# Tuning an antibody against a helical Aquimarina protein

A single tryptophan stands out among the glutamines, serines and leucines of a largely helical site on a DUF2059 domain-containing protein from Aquimarina. That protein is the target, and the binder is an antibody Fv with a heavy chain (HC) and a light chain (LC).

Target sequence: MKNRFIGLVLFFIISLQSIAQQPTLTESVTQYLNINGTTEQYEHAVSSLLVMLKQQYASKNVPDTVWDELSQHKPTAINQIKAMLVSAYRSHFDQVEINDMIDFYKTPTGQQMIKDQTKLTQEDRDKMSFFYNSPTGKKILDESDALNKSVSEISENWSRGLYKSMTALLAEKGYVL

Starting design: VH: QVQLQQSGPELVRPGASVKMSCKASGYFFLLYAIHWVKQRPGQALEWIGMIKPYNDKTTLNQKFRGKATLNVDKSSNTAYMQLSSLTSEDSAVYYCARKKGSTLYWGQGTTLTVSS VL: DIQMTQSPASLSASVGETVTITCRASENVFYRLTWYQQKQGKSPQLLVYNADKLAEGVPSRFSGSGSGTQFSLKINSLQPEDFGGYFCQHLLGLFWTFGGGTKLEVK

A model of the two together, with the target as the first chain:
């Protein structure tokens, strides 16, 4: 079992695992949204929506346990918006382009851009320049307006649906404005 | 349609404070930063800073630290800027703006006149 | 911070002339440079985005060019309505910096 014939079997298994481990474009865009700060941004926005709802319902004496229950729906809301955003990104970028974007954002420079742009070093700016002068980087700039228009429309529709969903859940528990 | 509606003109004395507003509509307010910009008569625009409504985080131009304070009211979709210790140098039109990909949505401006 | 150096600060020209306004960025801003027209007492109006893309409704006599650190706005065959203020802005990152502006006046 530990000889050269097993080595051929392991190579075939490794090849299958490499193919099976290759992410789909949908999976790759999802990963990109996680590492470029988009998922975190929407998570904060949902939390802020719940704060806004608490303020609107202040006179209704909604128990904290009800708000905790509403907060349990946050992962579902985030998965919904991410699925919609994945569709938008797939219409603008191919697998190679998304892989390049993931590779850049995984770097310390890419992460520093998300965390605090005021602390970018000259070395960081040079790495940004190299990336944005690449074919993928130029494609990002060229598609920016069309993509941002789609994202804005998607997020507006999703946020209206989310608000309606949350107020419906409150109504099911006997709380209406 | 994205709209940024700013509060009306202000006439104030030196040393006072003023608070101006920028009411947003037509988009998910909590998702997008609001930026503030100053323009003195006949002068270039200056970026004051920005606030992210979803986490209340602000970033100010160093020139405006101690001068400008940025806030949001999430329930009314309104951003506020307070300017303190007013001098004649603060007399300007102030704009709020939001990023639209490669471009901006602009408010109509609020004129501040600081006069003794 | 990225500094924007715009020139000239003022420019006199006649109707029918062609003028060019320039902006230089202290660092690479790629294509993320925007040109605005601003009439006195009005909000800025978009002319060109991403260095060379005309905004909807902008006459074809306007054109933008450049990338990286050097950018130009060209106005061919000036019309009476073209006189006013012009400025550039970069949209890279959190910090916004504007060019110093160009006042285009009728000769």
């Amino acid at each position: 079992m530990k000889n050269r014939f097993i080595g051929l079997v392991l190579f075939f298994i490794i090849s299958l695992q490499s193919i099976a481990q290759q992410p789909t474009l949908t999976e790759s865009v999802t990963q990109y949204l996680n590492i470029n700060g988009t998922t975190e941004q929407y998570e904060h926005a949902v939390s802020s929506l719940l704060v806004m709802l608490k303020q609107q319902y202040a006179s209704k004496n909604v128990p904290d346990t009800v708000w905790d229950e509403l907060s349990q729906h946050k992962p579902t809301a985030i998965n919904q918006i991410k699925a919609m955003l994945v569709s938008a990104y797939r219409s603008h970028f191919d697998q190679v382009e998304i892989n390049d974007m993931i590779d850049f954002y995984k770097t310390p420079t890419g992460q520093q851009m998300i965390k605090d742009q005021t602390k970018l070093t000259q070395e960081d700016r040079d790495k940004m320049s190299f990336f944005y002068n690449s074919p993928t980087g130029k494609k990002i700039l060229d598609e920016s307006d069309a993509l941002n228009k789609s994202v804005s429309e998607i997020s507006e529709n999703w946020s209206r649906g989310l608000y309606k969903s949350m107020t419906a859940l409150l109504a099911e528990k006997g709380y209406v404005l | 349609q994205v709209q940024l509606q700013q509060s009306g003109p202000e006439l104030v004395r030196p040393g006072a404070s003023v608070k101006m507003s920028c009411k947003a509509s037509g988009y998910f307010f909590l998702l997008y930063a609001i930026h503030w910009v100053k323009q003195r008569p006949g002068q270039a625009l200056e970026w004051i800073g920005m606030i992210k409504p979803y986490n209340d985080k602000t970033t100010l131009n160093q020139k405006f630290r101690g001068k400008a304070t940025l806030n949001v009211d999430k329930s009314s979709n309104t951003a506020y800027m307070q300017l303190s210790s007013l001098t004649s140098e603060d007399s300007a039109v102030y704009y709020c703006a939001r990023k639209k990909g490669s471009t901006l949505y602009w408010g109509q401006g609020t004129t501040l006149t600081v006069s003794s | 911070d990225i500094q924007m150096t715009q020139s000239p600060a003022s420019l006199s020209a006649s109707v029918g002339e062609t003028v060019t306004i320039t902006c230089r960025a202290s660092e690479n801003v790629f294509y993320r440079l925007t040109w605005y027209q601003q009439k006195q007492g009005k909000s800025p109006q978009l002319l060109v985005y991403n260095a060379d893309k005309l905004a909807e409704g902008v006459p074809s006599r306007f054109s933008g060019s450049g990338s990286g650190t050097q950018f130009s706005l060209k106005i061919n065959s000036l019309q009476p309505e073209d006189f006013g203020g012009y400025f550039c802005q970069h949209l890279l990152g959190l910090f916004w910096t504007f060019g110093g502006g160009t006042k285009l006046e009728v000769k």

However plausible they look, all structures and binding effects here are predictions, not measurements. Numbering runs sequentially along each chain and follows no antibody scheme. Binder residues carry HC or LC, and each trial builds on the best design so far.

## Trial 1: LC R32L

LC Arg32, in CDR-L1, rests against target Leu141. The R32L mutant is predicted to bind much less avidly than the starting design, which stays the best so far. The variant has no reliable docked position. Leucine might seem a natural partner for another leucine, but arginine's reach or polar tip apparently matters here.

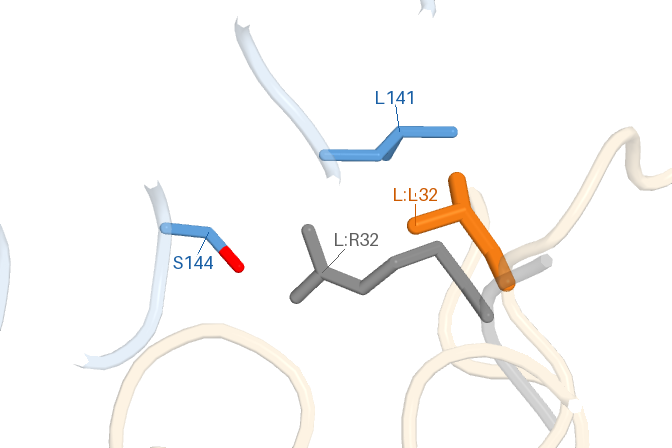
LC R32L beside target Leu141 and Ser144, with the old side chain gray, the new one orange and target residues blue. Throughout, dashed lines are the polar contacts of just the one model drawn; some don't hold up in repeat predictions, and the text doesn't count them.

## Trial 2: LC F95L

LC Phe95, in CDR-L3, lies against target Thr118. With leucine there, predicted affinity is higher, and the swap is kept. LC Leu95 touches both Gln117 and Thr118 of the target, while the distant HC Phe28 gains a backbone hydrogen bond to target Glu156. Shedding the rigid ring may help the binder settle against this target loop.

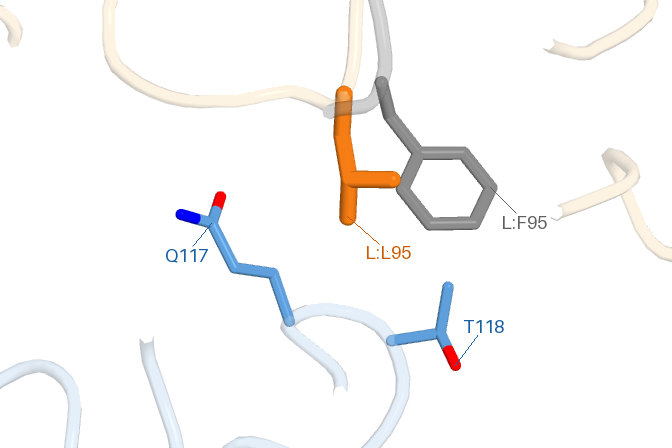
LC F95L with target Gln117 and Thr118.

## Trial 3: HC K52R, HC Y54W and LC G93A

In CDR-H2, HC Lys52 has no lasting contact, whereas HC Tyr54 covers target Gln41, His44 and Ala45 and makes a backbone hydrogen bond to Ser48. LC Gly93, in CDR-L3, grazes target Gln117.

Judged against the best design so far, this variant's modelled hold is far firmer, and all three swaps carry forward. HC Arg52 brushes target Lys115, while HC Trp54 and LC Ala93 keep their predecessors' contacts. The broader indole may cover the helix better, but this trial cannot apportion credit.

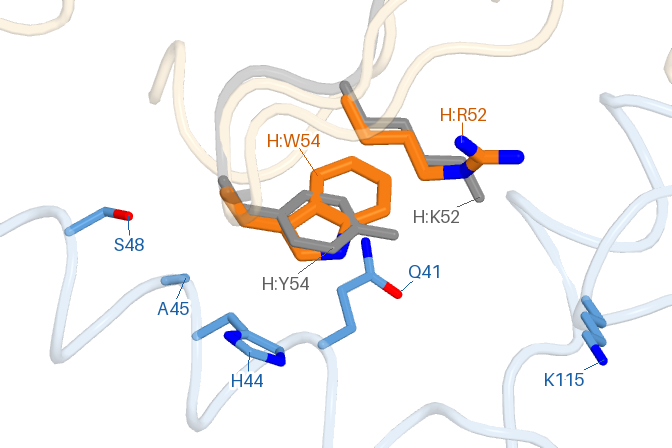
HC Y54W and HC K52R with target Gln41, His44, Ala45, Ser48 and Lys115.

## Trial 4: HC N55Q and LC L92S

HC Asn55, in CDR-H2, leans on target His44, and LC Leu92, in CDR-L3, skims target Leu141. The predicted consequence is greatly weakened binding, so neither swap is kept. No trustworthy complex emerges. The longer amide could crowd the histidine, or serine could leave the LC loop poorly supported.

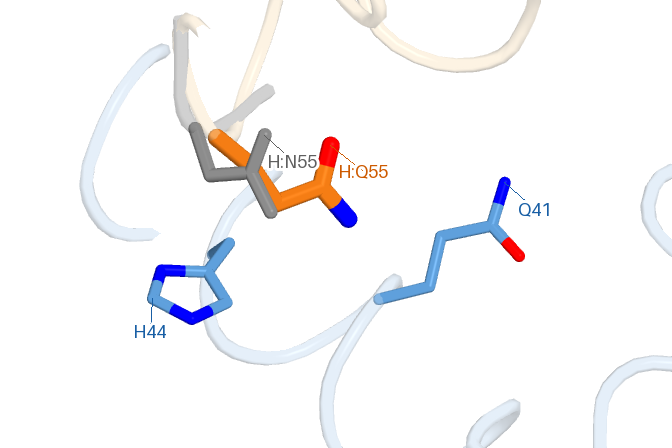
HC N55Q, overlaid on the earlier design's pose, with target Gln41 and His44.

## Trial 5: HC K99I

HC Lys99, in CDR-H3, makes no persistent contact with the target. Modelling K99I suggests poorer binding, and lysine stays. Isoleucine finds no steady partner either, although LC Leu95 gains a backbone hydrogen bond to target Gln117. The contacts do not explain the decline.

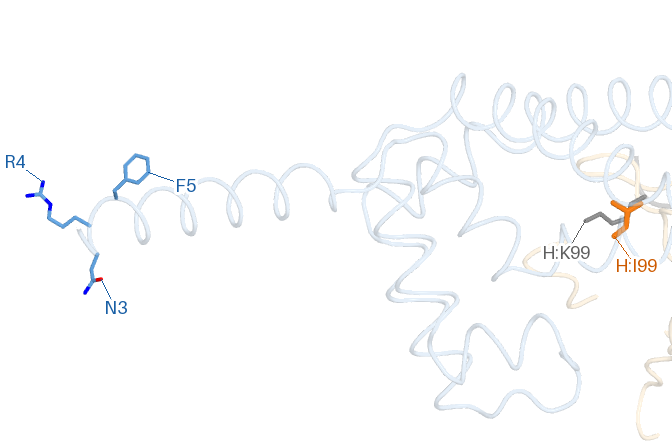
HC K99I with target Asn3, Arg4 and Phe5.

## Trial 6: HC R52K, LC N28L and LC R32G

HC Arg52 lightly touches target Lys115, and LC Asn28, in CDR-L1, just reaches target Asn133. LC Arg32 now hydrogen-bonds to target Ser144 as well as resting on Leu141.

This mutant is expected to bind far less avidly than the best design so far and is dropped. Its placement on the target is uncertain. Given trial 1, losing LC Arg32 is the leading suspect, though the other swaps may contribute.

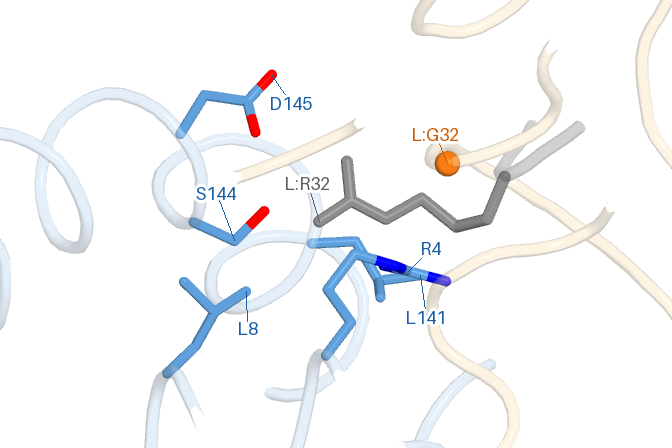
LC R32G, overlaid on the earlier design's pose, with target Leu141, Ser144 and Asp145.

## Trial 7: HC F28Q, HC L30F and LC A93H

In CDR-H1, HC Phe28 sits against target Ala45 and Ser159, with a backbone hydrogen bond to Glu156, and HC Leu30 meets target Ser48 and Leu49. LC Ala93 grazes target Gln117.

Predicted affinity is much lower, and the swaps are discarded. The model cannot dock this variant convincingly. Replacing an interface phenyl ring with a polar amide is a plausible cost, but no swap is isolated.

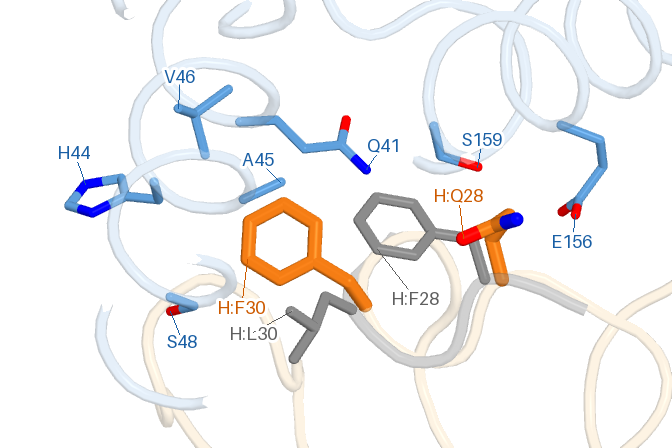
HC F28Q and HC L30F, overlaid on the earlier design's pose, with target Ala45, Ser48, Glu156 and Ser159.

## Trial 8: HC L31F and LC A93P

HC Leu31, in CDR-H1, nestles against target Tyr42 and Ala45 and makes a backbone hydrogen bond to Gln41. LC Ala93 has only its glancing contact with target Gln117. The variant's computed hold is far looser, so both swaps are rejected.

HC Phe31 keeps the old contacts and adds target Ser155, Trp158 and Ser159, and LC Pro93 forms a backbone hydrogen bond to target Gln117. However, backbone hydrogen bonds vanish from HC Phe28, HC Ser102 and LC Leu94, to target Glu156, Asp145 and Gln117 respectively. The bulkier ring or the stiff proline may win local contact by disturbing the wider fit.

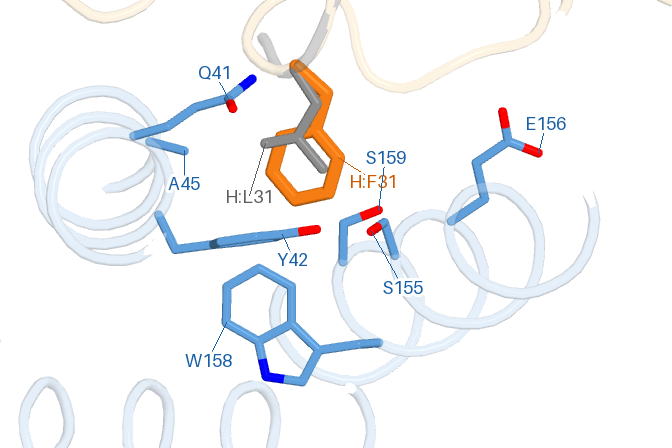
HC L31F with target Gln41, Tyr42, Ala45, Ser155, Trp158 and Ser159.

## Trial 9: LC L92K

LC Leu92 makes only marginal contact with target Leu141. The expected consequence of L92K is weakened binding, and leucine remains. Lysine brushes target Gln117 instead, and LC Leu94 loses its backbone hydrogen bond to that residue. Together with trial 4, this hints that a nonpolar side chain here helps position CDR-L3.

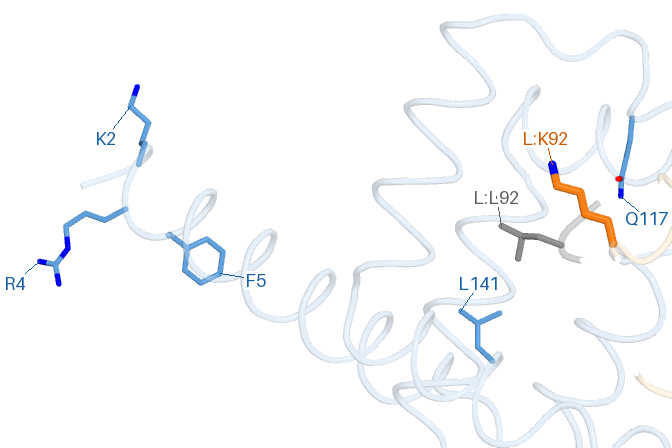
LC L92K with target Gln117 and Leu141.

## Trial 10: HC W54P and LC F30L

HC Trp54 spans target Gln41, His44 and Ala45, with a backbone hydrogen bond to Ser48. LC Phe30, in CDR-L1, lies against target Tyr132, Asn133 and Leu141. The calculation suggests much poorer binding, and the pair is set aside.

No dependable binding geometry is found. Each chain loses an aromatic face, and proline also constrains the backbone, so either swap could be responsible.

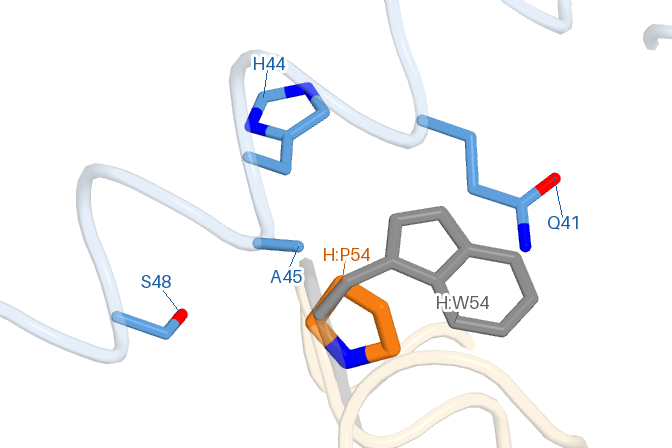
HC W54P with target Gln41, His44, Ala45 and Ser48.

## Trial 11: LC R32H

LC Arg32 combines packing on target Leu141 with a hydrogen bond to Ser144. The R32H mutant is predicted to bind much less avidly, so arginine stays.

Histidine still meets the leucine, but the serine bond is gone, the binder shifts, and HC Ser75 loses touch with target Gln55. With leucine, glycine and histidine all faring poorly, the position seems to need arginine's long stem and hydrogen-bonding tip together.

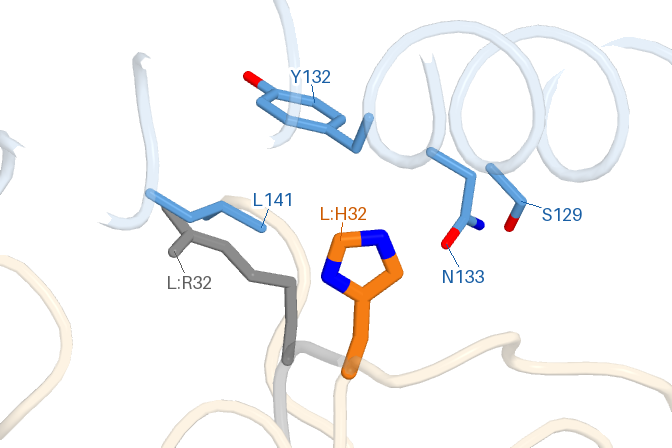
LC R32H, with the old binder overlaid on the new pose, near target Ser129, Tyr132, Asn133 and Leu141.

## Trial 12: HC L30F and LC Y31N

HC Leu30 contacts target Ser48 and Leu49. LC Tyr31, in CDR-L1, rests on target Leu141 and hydrogen-bonds to the Asp142 side chain and the backbone of both residues. Predicted affinity is higher, making this the best design so far.

HC Phe30 extends its reach to target Ala45 and Met52, while LC Asn31 has no stable contact. HC Phe28 picks up target Leu49, HC Lys74 meets Val51, and HC Ser75 gains a backbone hydrogen bond to Gln55, although HC Ser102 loses its backbone bond to Asp145. Better nonpolar packing or removal of the tyrosine could each explain the gain.

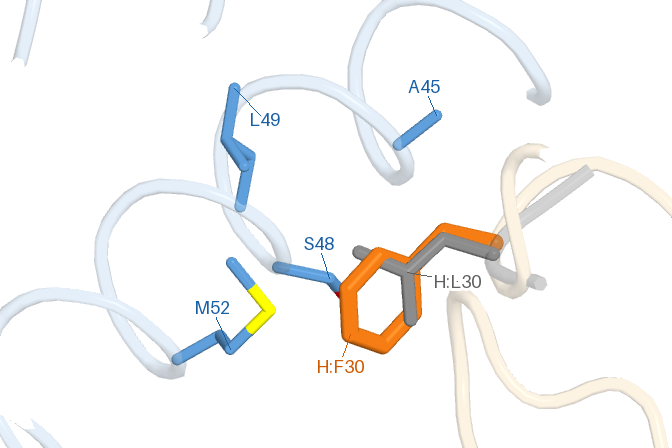
HC L30F with target Ala45, Ser48, Leu49 and Met52.

## Trial 13: HC F30L

HC Phe30, which covers target Ala45, Ser48, Leu49 and Met52, returns to leucine. The modelled hold is neither appreciably firmer nor looser, and phenylalanine is retained.

Leucine touches only target Ser48 and Leu49. HC Phe28 loses target Ala45 and Leu49, and HC Lys74 its hydrogen bond to Ser48, while HC Trp54 picks up Ala45. Since the ring is dispensable, the gain in trial 12 probably owes more to LC Y31N, despite the contacts that swap removed.

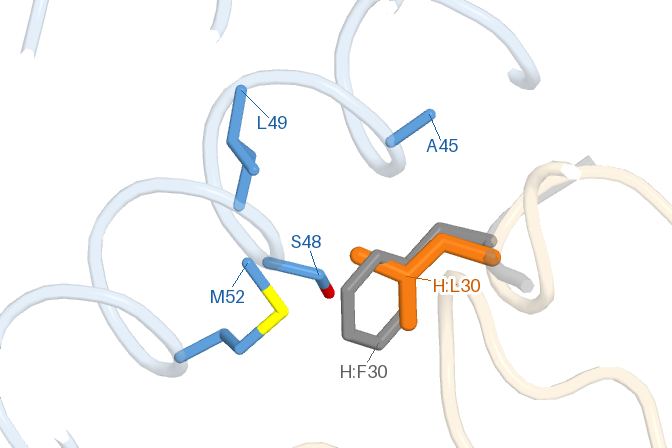
HC F30L with target Ala45, Ser48, Leu49 and Met52.

## Trial 14: HC W54Y

HC Trp54 now rests on target Gln41 and His44, with its backbone hydrogen bond to Ser48. The computed consequence of restoring tyrosine is weakened binding, so tryptophan stays.

Tyrosine keeps the packing but lacks the bond. CDR-H1 contacts also reshuffle: HC Leu31, for example, gains target Ser155 but loses its backbone hydrogen bond to Gln41. The larger ring seems to seat both loops better, which supports a role for HC Y54W in trial 3.

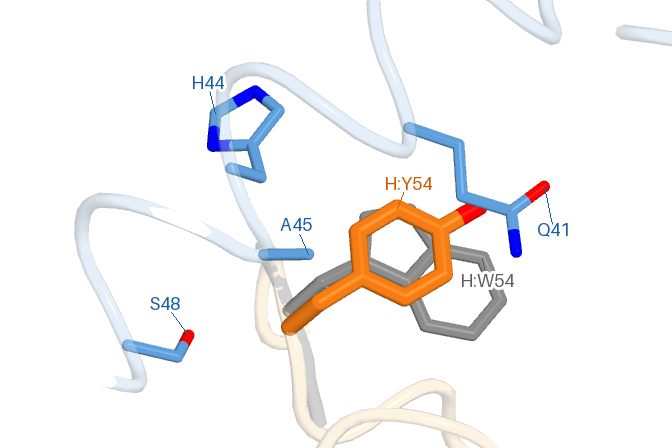
HC W54Y with target Gln41, His44, Ala45 and Ser48.

## Trial 15: HC S102I and LC L95Y

HC Ser102, in CDR-H3, hydrogen-bonds to target Asp145, and LC Leu95 touches target Thr118. Modelling suggests roughly unchanged binding, and the swaps are not adopted.

HC Ile102 only skims the aspartate, while LC Tyr95 meets target Gln117 and Thr118. LC Arg32 gains a salt bridge to target Asp145 and HC Trp47 reaches Thr118, but HC Tyr32 loses its hydrogen bond to Ser152. These gains and losses may cancel.

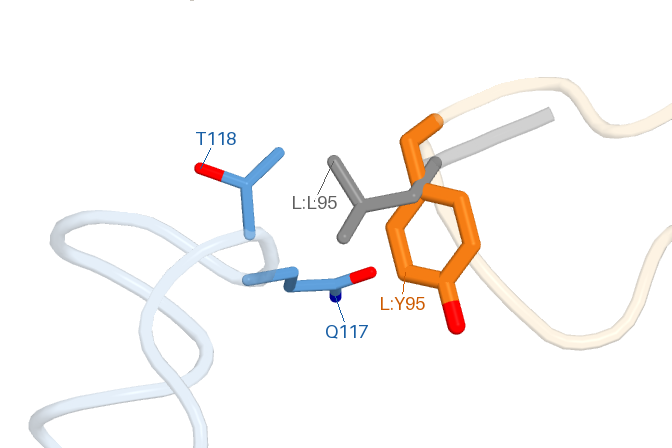
LC L95Y with target Gln117 and Thr118.

## Trial 16: LC L95D

LC Leu95 again starts against target Thr118. The L95D mutant is expected to bind about as well as the best design so far, which remains in place. Aspartate holds no steady contact, so leucine's packing appears to add little. Trial 2 may have owed more to removing phenylalanine than to installing leucine.

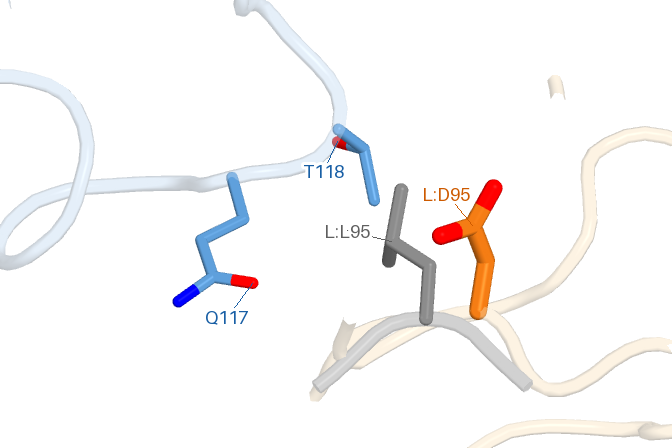
LC L95D with target Gln117 and Thr118.

## Trial 17: HC G26F

HC Gly26, in CDR-H1, just reaches target Glu156. With phenylalanine there, predicted affinity is much lower, and glycine stays.

The new ring meets target Met52 and Tyr163, and HC Tyr27 engages target Ser159 and Arg160. HC Phe28, however, gives up target Ala45, Leu49 and Ser159, gaining Glu156 instead. Glycine's small size or backbone freedom probably lets the loop keep HC Phe28 seated.

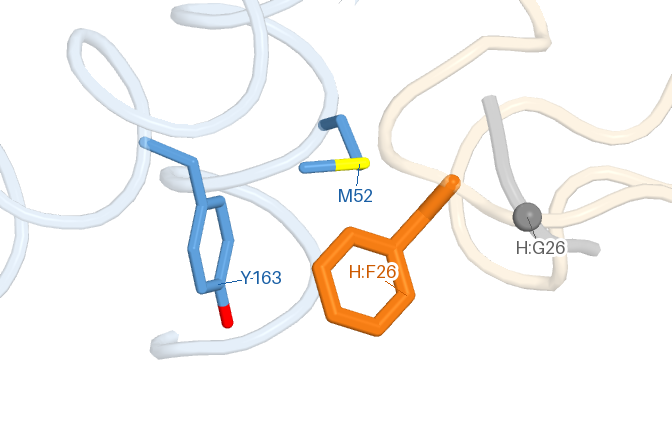
HC G26F, with the old binder overlaid on the new pose, beside target Met52 and Tyr163.

## The resulting design

The best design overall comes from trial 12 and is predicted to bind far better than the start, with a confidently modelled interface. It carries HC L30F, K52R and Y54W, plus LC Y31N, G93A and F95L.

Final design: VH: QVQLQQSGPELVRPGASVKMSCKASGYFFFLYAIHWVKQRPGQALEWIGMIRPWNDKTTLNQKFRGKATLNVDKSSNTAYMQLSSLTSEDSAVYYCARKKGSTLYWGQGTTLTVSS VL: DIQMTQSPASLSASVGETVTITCRASENVFNRLTWYQQKQGKSPQLLVYNADKLAEGVPSRFSGSGSGTQFSLKINSLQPEDFGGYFCQHLLALLWTFGGGTKLEVK

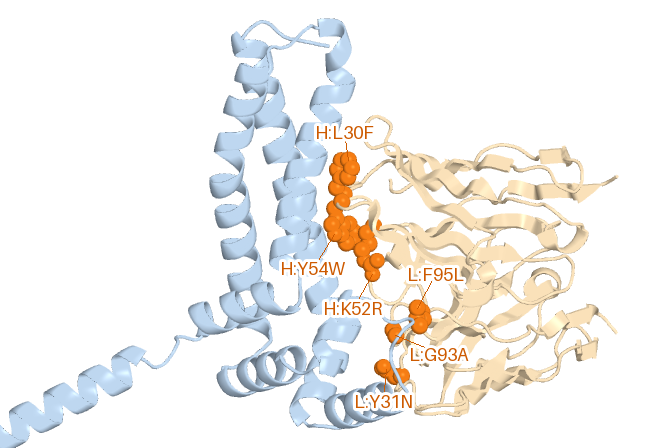
The whole final complex, with the target pale blue, the binder pale orange and side chains that differ from the start as orange spheres.

## What this target wants

On the HC side, the predictions favor nonpolar cover for the target's helices. HC Phe28 meets target Ala45, Leu49, Trp158 and Ser159, and HC Leu31 fits beside target Gln41 and Tyr42. HC position 30 accepts leucine or phenylalanine, while HC position 54 prefers tryptophan to tyrosine against target Gln41 and His44.

On the LC side, they most clearly favor Arg32, which lies along target Leu141 and bonds to its backbone and to Ser144. LC Phe30 supplies an aromatic face beside target Tyr132, and LC Leu94 holds target Gln117 through packing and a backbone hydrogen bond. Asparagine appears preferable to tyrosine at LC position 31. LC position 95 is tolerant, though phenylalanine fares worse than leucine.

The predictions argue against replacing LC Arg32, adding bulk at HC Gly26, putting charge at LC Leu92 or exchanging HC Lys99 for isoleucine. Changes that strip interface aromatics also deserve caution, although these were tested only in combination at HC Phe28 and LC Phe30. Above all, the predictions favor swaps that leave neighbouring loops seated, since a side chain can touch more of the target while the design as a whole gets worse.